Tuning a nanobody against an endonuclease, one side chain at a time

The target is an endonuclease, or possibly one domain of it: MTRINVVPPSELHDKHLLAEYRELPRVFGASKKWHARGGRVRDLPKTYRLGKGHVLFFYDKLQFCFSRQMAIYKECKRRGFNVQYAPSHDLIGWAPNYLLGNYLPTRAALRINRQRIRERLATMKA

The starting binder is a nanobody of 119 residues: QVQLVESGGGLVQPGGSLRLSCAASGFTLRKYSFYWVRQAPGKGPEWLSHMDAKGKSKKYTDSVKGRFTISRDNAKNTLYLQMNSLKPDDTAVYYCVASRKSSRRETYWGQGTQVTVSS

The two are predicted to dock like this:
């Protein structure tokens, strides 16, 4: 299950966009729990992947996740969806700065994500 | 009617300073936390700085810490971002954002003010 896409939100079908709108914010709480248990950045996955480690890859990229949450919210509003929860700093305010990393999707990450999106669209009758 | 209006943007040379203002109307500052966000061309929005609703707890991302200062003037219901030692990489549209908890989250954005750092 792809909880966090790396393509621009404009590339997402409505269903995928709304799914990410609901799922993306979960990364902040998950990262917080991981940090509280002594999670180490050096143990995080080094590349974007699907499946195991998909969300874990983002635990030190919370600036990217916050920025993406804002982008997802704005795209939902542009499409006329009735989305109620904009991003709040409370989701990342707990985090030390070394977890507030940014991320520029690599060509490989974009390919992986676009391929998965195409596969999901192919299984939809839209 | 809650409104946030940013001002103070413009063209400035590298090493220069600007002070951005964010005038709030329709609410008092004490109910809201505030943060500044910028969006550079071709990039996603970047959180920069936060100030909580009640205290003067302030937090800065590493890219601006030591150069930018967030502040407020409760009598004028206005927030500020003092930006010093500006670099070309600081070129962006800057947004003031107000947020509070409620039974429904309330978050308001200004329209943004352009800052351009260029020779």
């Amino acid at each position: 299950m792809t909880r966090i896409n790396v393509v621009p939100p404009s590339e997402l079908h409505d269903k995928h966009l709304l799914a990410e709108y609901r799922e993306l914010p979960r990364v902040f709480g998950a990262s917080k729990k991981w940090h509280a248990r002594g999670g180490r950045v050096r143990d995080l996955p080094k590349t974007y992947r699907l499946g195991k480690g998909h969300v874990l890859f983002f635990y030190d990229k919370l600036q990217f996740c916050f920025s993406r949450q804002m982008a997802i919210y704005k795209e939902c509003k542009r499409r006329g969806f009735n989305v109620q929860y904009a991003p709040s700093h409370d989701l990342i305010g707990w985090a030390p700065n070394y977890l507030l990393g940014n991320y520029l999707p690599t060509r490989a990450a974009l390919r992986i994500n676009r391929q998965r999106i195409r596969e999901r669209l192919a299984t939809m009758k839209a | 009617q809650v409104q946030l209006v940013e001002s103070g943007g413009g063209l400035v040379q590298p090493g220069g300073s600007l002070r951005l203002s964010c005038a709030a109307s329709g609410f008092t500052l004490r109910k809201y936390s505030f943060y500044w966000v910028r969006q550079a061309p071709g990039k996603g929005p970047e959180w920069l700085s936060h100030m909580d609703a009640k205290g003067k707890s302030k937090k800065y991302t590493d890219s601006v810490k030591g150069r930018f200062t967030i502040s407020r003037d409760n009598a004028k219901n206005t927030l500020y971002l003092q930006m010093n030692s500006l670099k070309p990489d600081d070129t962006a549209v800057y947004y003031c954002v107000a947020s509070r908890k409620s039974s429904r989250r309330e978050t308001y954005w200004g329209q943004g003010t352009q800052v351009t750092v260029s020779s």

The site combines a helical stretch of the target, carrying Gln63, Phe66, Ser67, Met70 and Lys74, with the loops and short helical pieces running from Ala86 to Leu100. The nanobody meets it with both its CDR loops and its framework, where Val37, Pro45, Trp47 and Trp109 lie against the helical stretch. Residues are numbered sequentially along each chain, not by an antibody scheme.

Nothing here is measured in a lab: every structure and every effect comes from computer prediction. Each mutant is made from the best design so far, the baseline, and compared with it.

We begin in the binder's CDR2 with His50→Asp. The histidine packs against the target's His89. The variant is predicted to bind the target worse, so the baseline stays. Asp50 still touches His89 and forms a hydrogen bond with it. Elsewhere, the binder's Gln39 gains a hydrogen bond to the target's Lys74, while the binder's Asp62 stops packing on the target's Asn97. New hydrogen bonds may not make up for trading a broad ring for a small charged group that is costly to pull out of water.

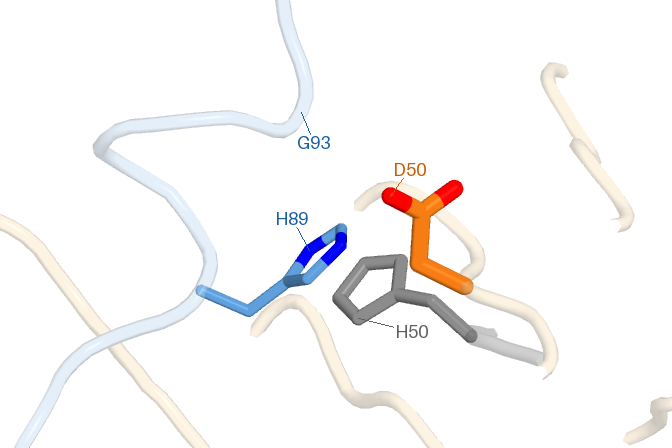
His50→Asp beside the target's His89 and Gly93, with the old side chain in gray, the new one in orange and target residues in blue. Here and below, any dashes link polar atoms that lie close in one sampled model; a bond that most other predictions lack is treated as absent in the text.

Thr107→Phe changes a CDR3 residue that rests on the target's Ala86. Predicted binding drops sharply, and the substitution is discarded. No reliable bound arrangement emerges, so there are no new contacts to read. A plausible explanation is that a phenyl ring needs more room than this spot offers.

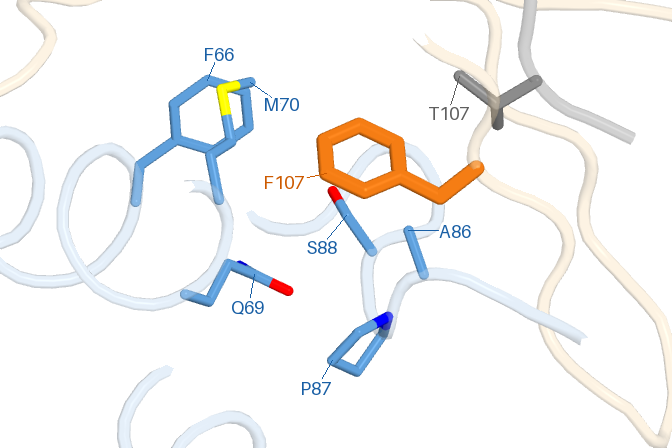
Thr107→Phe, with target residues including Phe66, Met70, Ala86 and Pro87.

In CDR2, Lys59→Trp replaces a side chain that hydrogen-bonds to the backbone of the target's Ala95. Modelled recognition of the target is far poorer than in the baseline, and the complex can no longer be placed with confidence. Lysine carries its donor group on a long, flexible arm, and a rigid indole probably cannot reach the backbone in the same way. Lys59 stays.

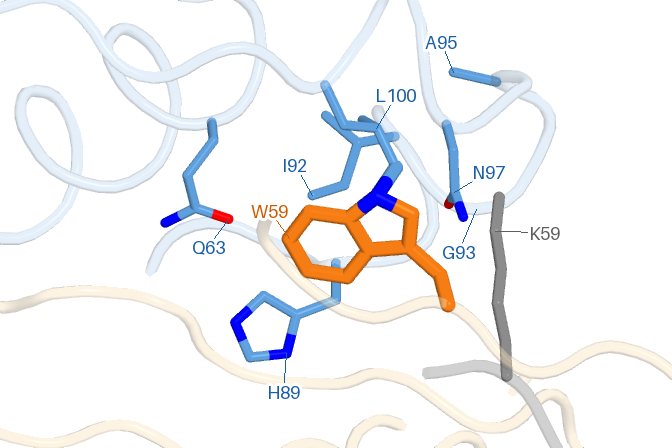
Lys59→Trp, with target residues including Ile92, Gly93, Ala95 and Asn97.

His50→Tyr returns to the binder residue lying against the target's His89. This variant is expected to bind about equally well, so the histidine is retained. Tyr50 packs on His89 too. Set beside the aspartate result, this suggests that a flat ring is what the position needs, and that it need not be an imidazole.

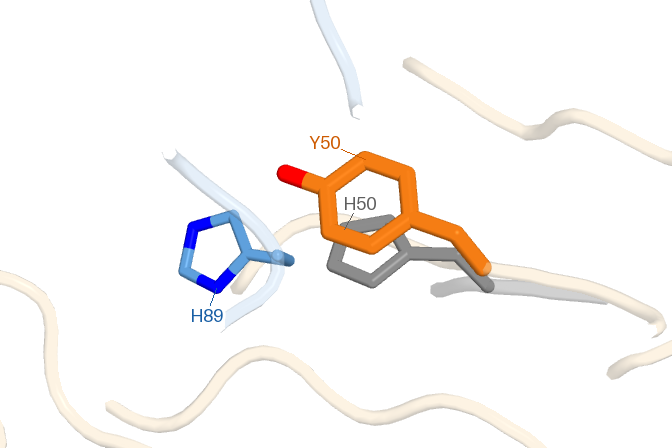
His50→Tyr next to the target's His89.

Lys59→Glu reverses the charge of the binder residue that bonds to the target's Ala95 backbone. Computed binding falls steeply, and the mutant is set aside. The prediction yields no trustworthy complex to inspect. Lysine presumably donates its hydrogen bond to a backbone carbonyl, something a carboxylate cannot do.

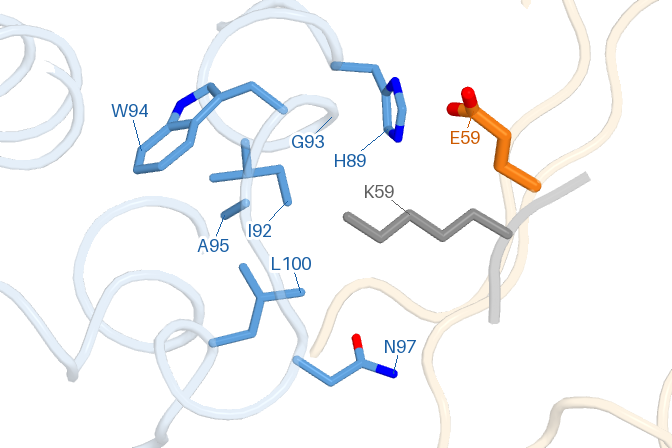
Lys59→Glu, with the target's Ile92, Gly93, Trp94, Ala95 and Asn97 among the residues drawn.

Ser99→Glu lengthens a CDR3 residue that only grazes the target's Ser88. Predicted recognition improves, and this mutant becomes the baseline. Glu99 packs against Ser88 and hydrogen-bonds both to it and to the backbone of the target's His89. The binder's nearby Lys101 also gains a salt bridge with the target's Asp90. The longer side chain seems to span a gap that serine leaves open, and may settle CDR3 so that Lys101 finds its partner.

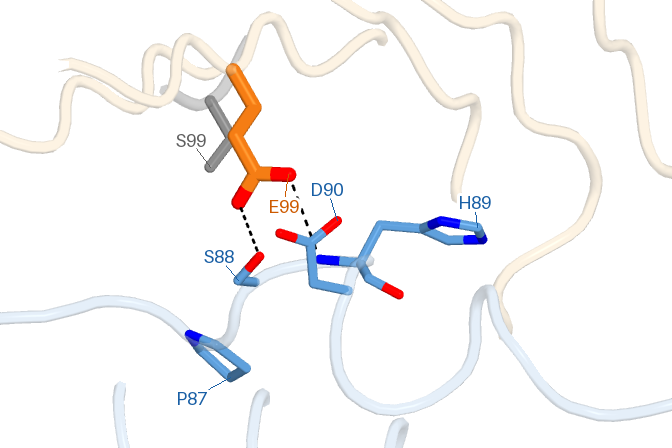
Ser99→Glu alongside the target's Pro87, Ser88, His89 and Asp90.

Lys101→Arg alters that same CDR3 lysine, which both packs on the target's Asp90 and pairs with its charge. The variant is predicted to bind much as before, and Lys101 is kept. Arginine preserves the salt bridge, though not the packing. Either positive group appears to serve.

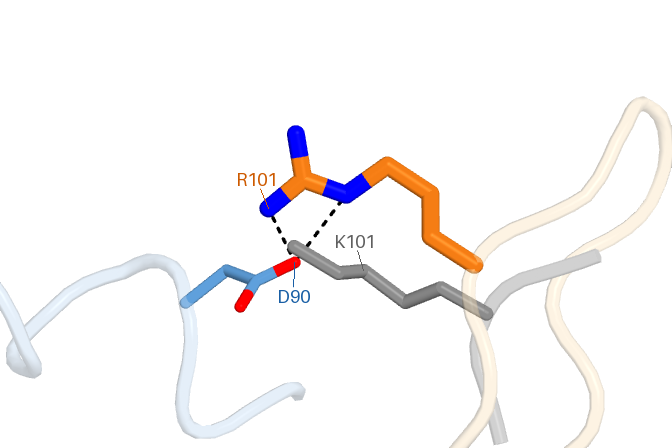
Lys101→Arg with the target's Asp90.

Further along CDR3, Arg105→His replaces a residue that leans on the target's Tyr85. Modelled binding stays about level, leaving the baseline unchanged. His105 makes no consistent contact with the target, so the packing on Tyr85 probably contributes little.

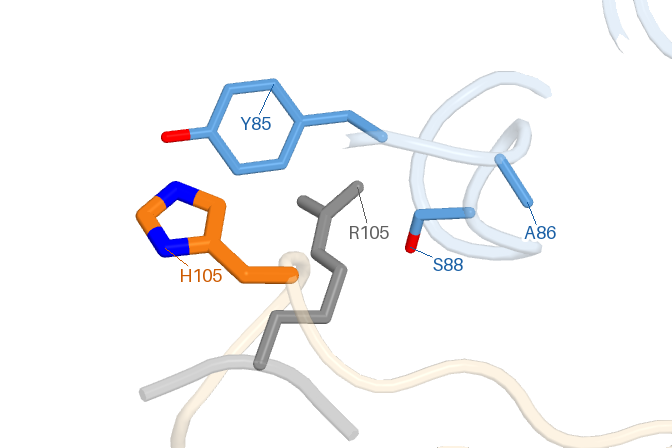
Arg105→His near the target's Tyr85, Ala86 and Ser88.

Ser33→Gly removes a CDR1 side chain that has no stable contact with the target. Computed recognition is about equal to the baseline's, and the serine remains. Glycine makes no lasting contact either. The binder's Thr107 loses its packing on the target's Ala86, with no evident cost, and position 33 itself looks peripheral.

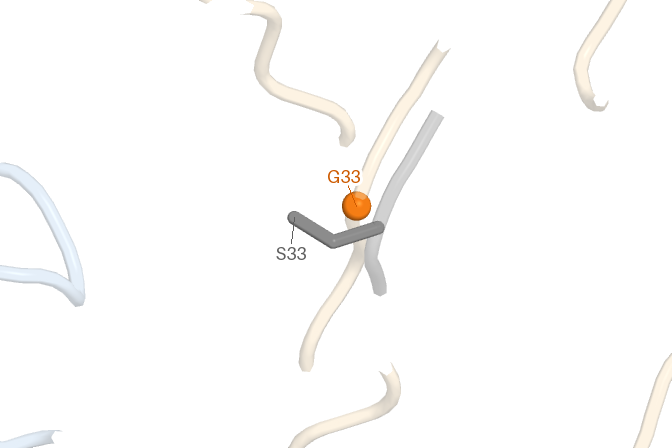
Ser33→Gly, with no target residue close enough to be drawn.

Glu99→Tyr revisits the CDR3 residue that now bonds to the target's Ser88 and His89 backbone. The variant is expected to bind worse, so Glu99 is carried on. Tyrosine packs on the target's His89 and Asp90 and hydrogen-bonds to Asp90, but glutamate's hydrogen bonds are gone, as is the salt bridge from the binder's Lys101. By engaging Asp90 itself, the tyrosine may displace a better partner.

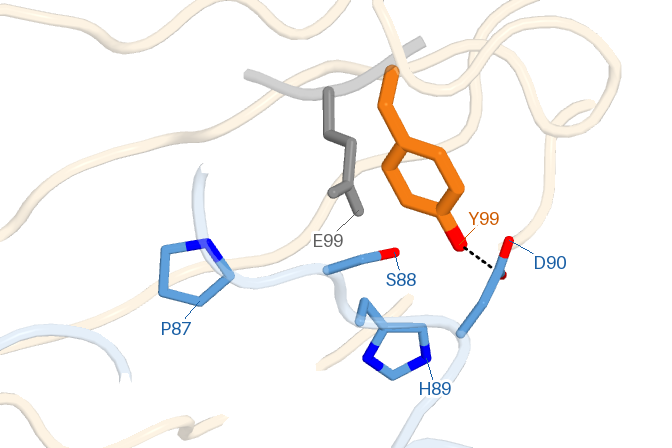
Glu99→Tyr against the target's Pro87, Ser88, His89 and Asp90.

Tyr35→Trp enlarges a CDR1 ring that packs on the target's Phe66 and His89 and hydrogen-bonds to the backbone of its Pro87. Predicted binding goes up, and the tryptophan joins Glu99 in the baseline. Trp35 gives up the hydrogen bond, keeps the packing and extends it to the target's Met70. On this largely nonpolar patch, broader coverage appears to be worth more than tyrosine's hydroxyl.

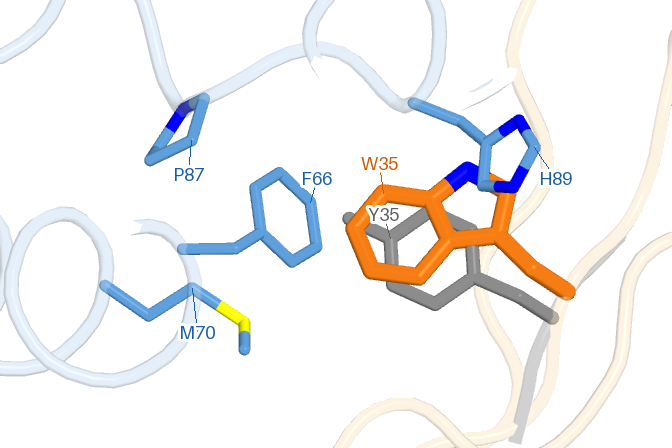
Tyr35→Trp among the target's Phe66, Met70, Pro87 and His89.

His50→Ala trims the binder's histidine, which in the current baseline both packs on the target's His89 and hydrogen-bonds to it. Modelled recognition is poorer, and the substitution is dropped. Alanine still touches His89 but cannot form the hydrogen bond, and the binder's Trp35 loses contact with the target's Met70. The ring at position 50 may help support the packing around it.

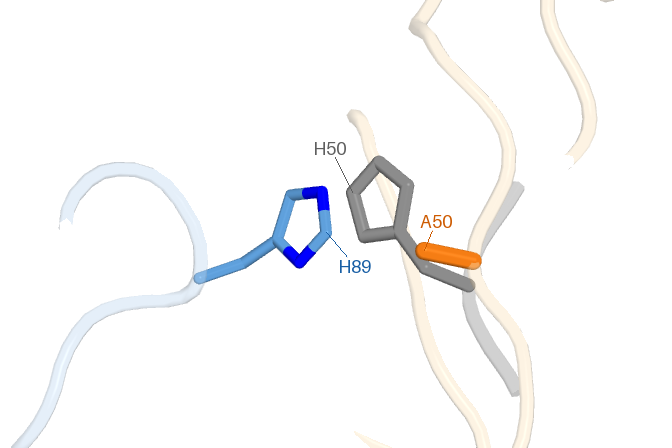
His50→Ala facing the target's His89.

His50→Ser swaps the same ring on the target's His89 for a small polar group. This variant is predicted to bind far worse, so His50 stays. Serine keeps both the contact and a hydrogen bond with His89, yet the surroundings shift. The binder's Trp35 leaves the target's Met70, and its Trp47 loses a hydrogen bond to His89. The backbone bond to the target's Ser67 passes from the binder's Pro45 to Trp47, and those two gain packing on the target's Ala71 and Gln63, respectively. As with aspartate, a hydrogen bond seems unable to stand in for a ring, although the contacts do not clearly explain why serine fares worse than alanine.

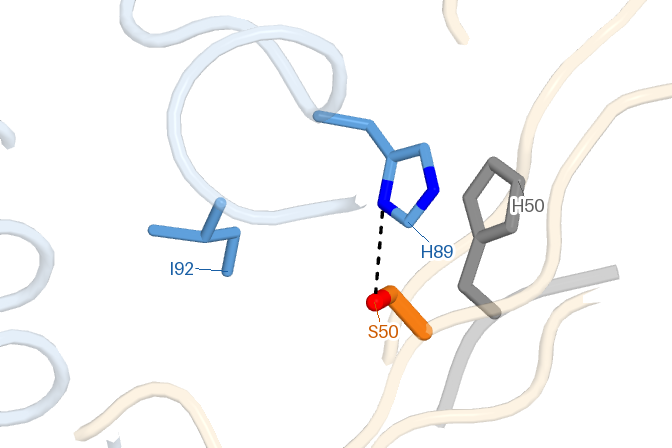
His50→Ser with the target's His89 and Ile92.

Lys59→Thr puts a short, neutral side chain in place of the binder's link to the target's Ala95 backbone. Computed binding goes down, and the lysine is retained. Thr59 has no persistent contact with the target and is probably too short to reach. The penalty is milder than with tryptophan or glutamate, perhaps because threonine loses the bond without adding bulk or negative charge.

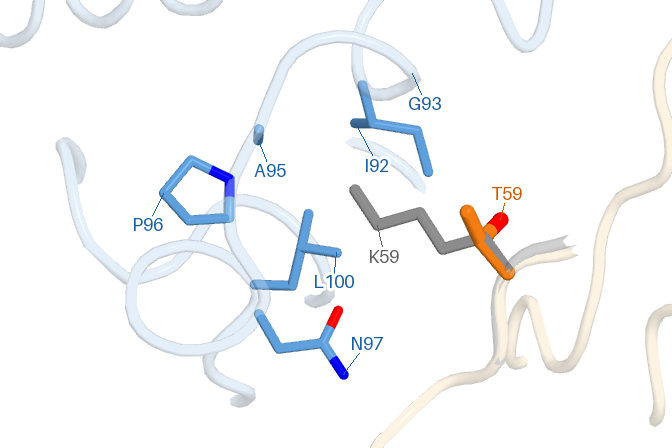
Lys59→Thr, with target residues including Gly93, Ala95, Pro96 and Asn97.

Thr107→Val exchanges a hydroxyl for a methyl group on the CDR3 residue that packs against the target's Ala86. Predicted recognition improves, and the valine enters the baseline. Val107 packs on Ala86 just as threonine does, so the contacts alone do not explain the gain. A fully nonpolar side chain of the same shape probably suits the alanine better, without the crowding suspected for phenylalanine.

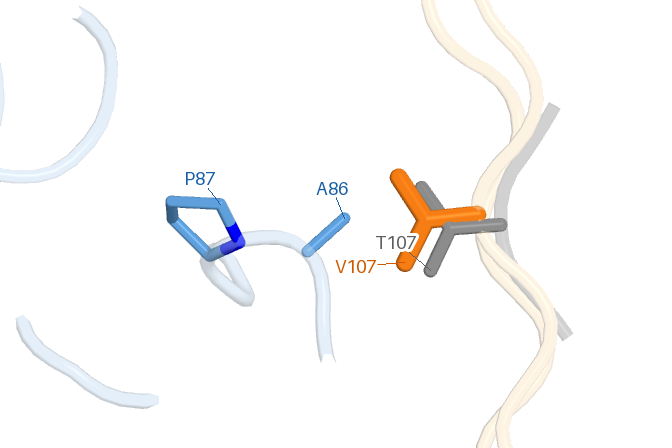
Thr107→Val beside the target's Ala86 and Pro87.

The best design overall carries Tyr35→Trp + Ser99→Glu + Thr107→Val. Its interface is modelled with confidence, and it is predicted to bind far better than the starting nanobody.

Its sequence is: QVQLVESGGGLVQPGGSLRLSCAASGFTLRKYSFWWVRQAPGKGPEWLSHMDAKGKSKKYTDSVKGRFTISRDNAKNTLYLQMNSLKPDDTAVYYCVAERKSSRREVYWGQGTQVTVSS

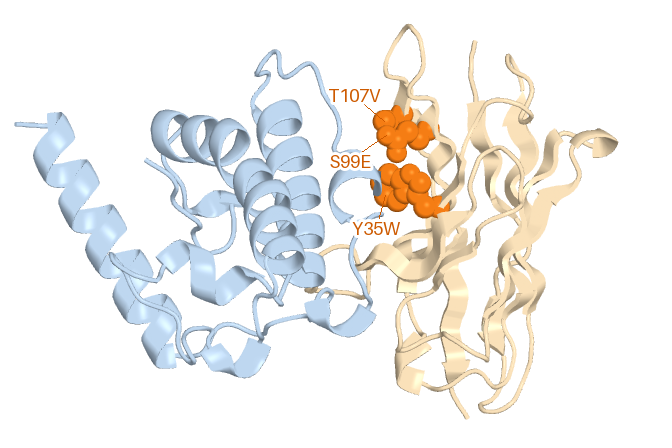
The whole final complex, with the target in pale blue, the binder in pale orange and the side chains that differ from the start as orange spheres.

For this target, the predictions favor a core of rings over its Phe66, Met70 and His89. That means tryptophan at binder position 35 and a ring at 50, where histidine and tyrosine do about equally well. The framework, never varied here, completes the surface: the binder's Val37, Pro45 and Trp109 cover Met70, its Trp47 lies across the target's Phe66, His89, Ile92 and Leu100, and its Tyr60 and Asp62 bond to the target's Asn97.

Around that core, the predictions favor a lysine at binder position 59 to reach the target's Ala95 backbone, and a compact, nonpolar valine at 107 against its Ala86. They favor glutamate at 99 for the target's Ser88 and His89 backbone, even though it sits near the like charge of Asp90, with lysine or arginine at 101 to pair with that aspartate. Positions 33 and 105 tolerate the substitutions tried, though in the final model the binder's Arg105 also bonds to Ser88 and Asp90. The choices predicted to weaken binding are small side chains at 50, even ones that hydrogen-bond; bulky, acidic or short ones at 59; tyrosine at 99; and a large ring at 107.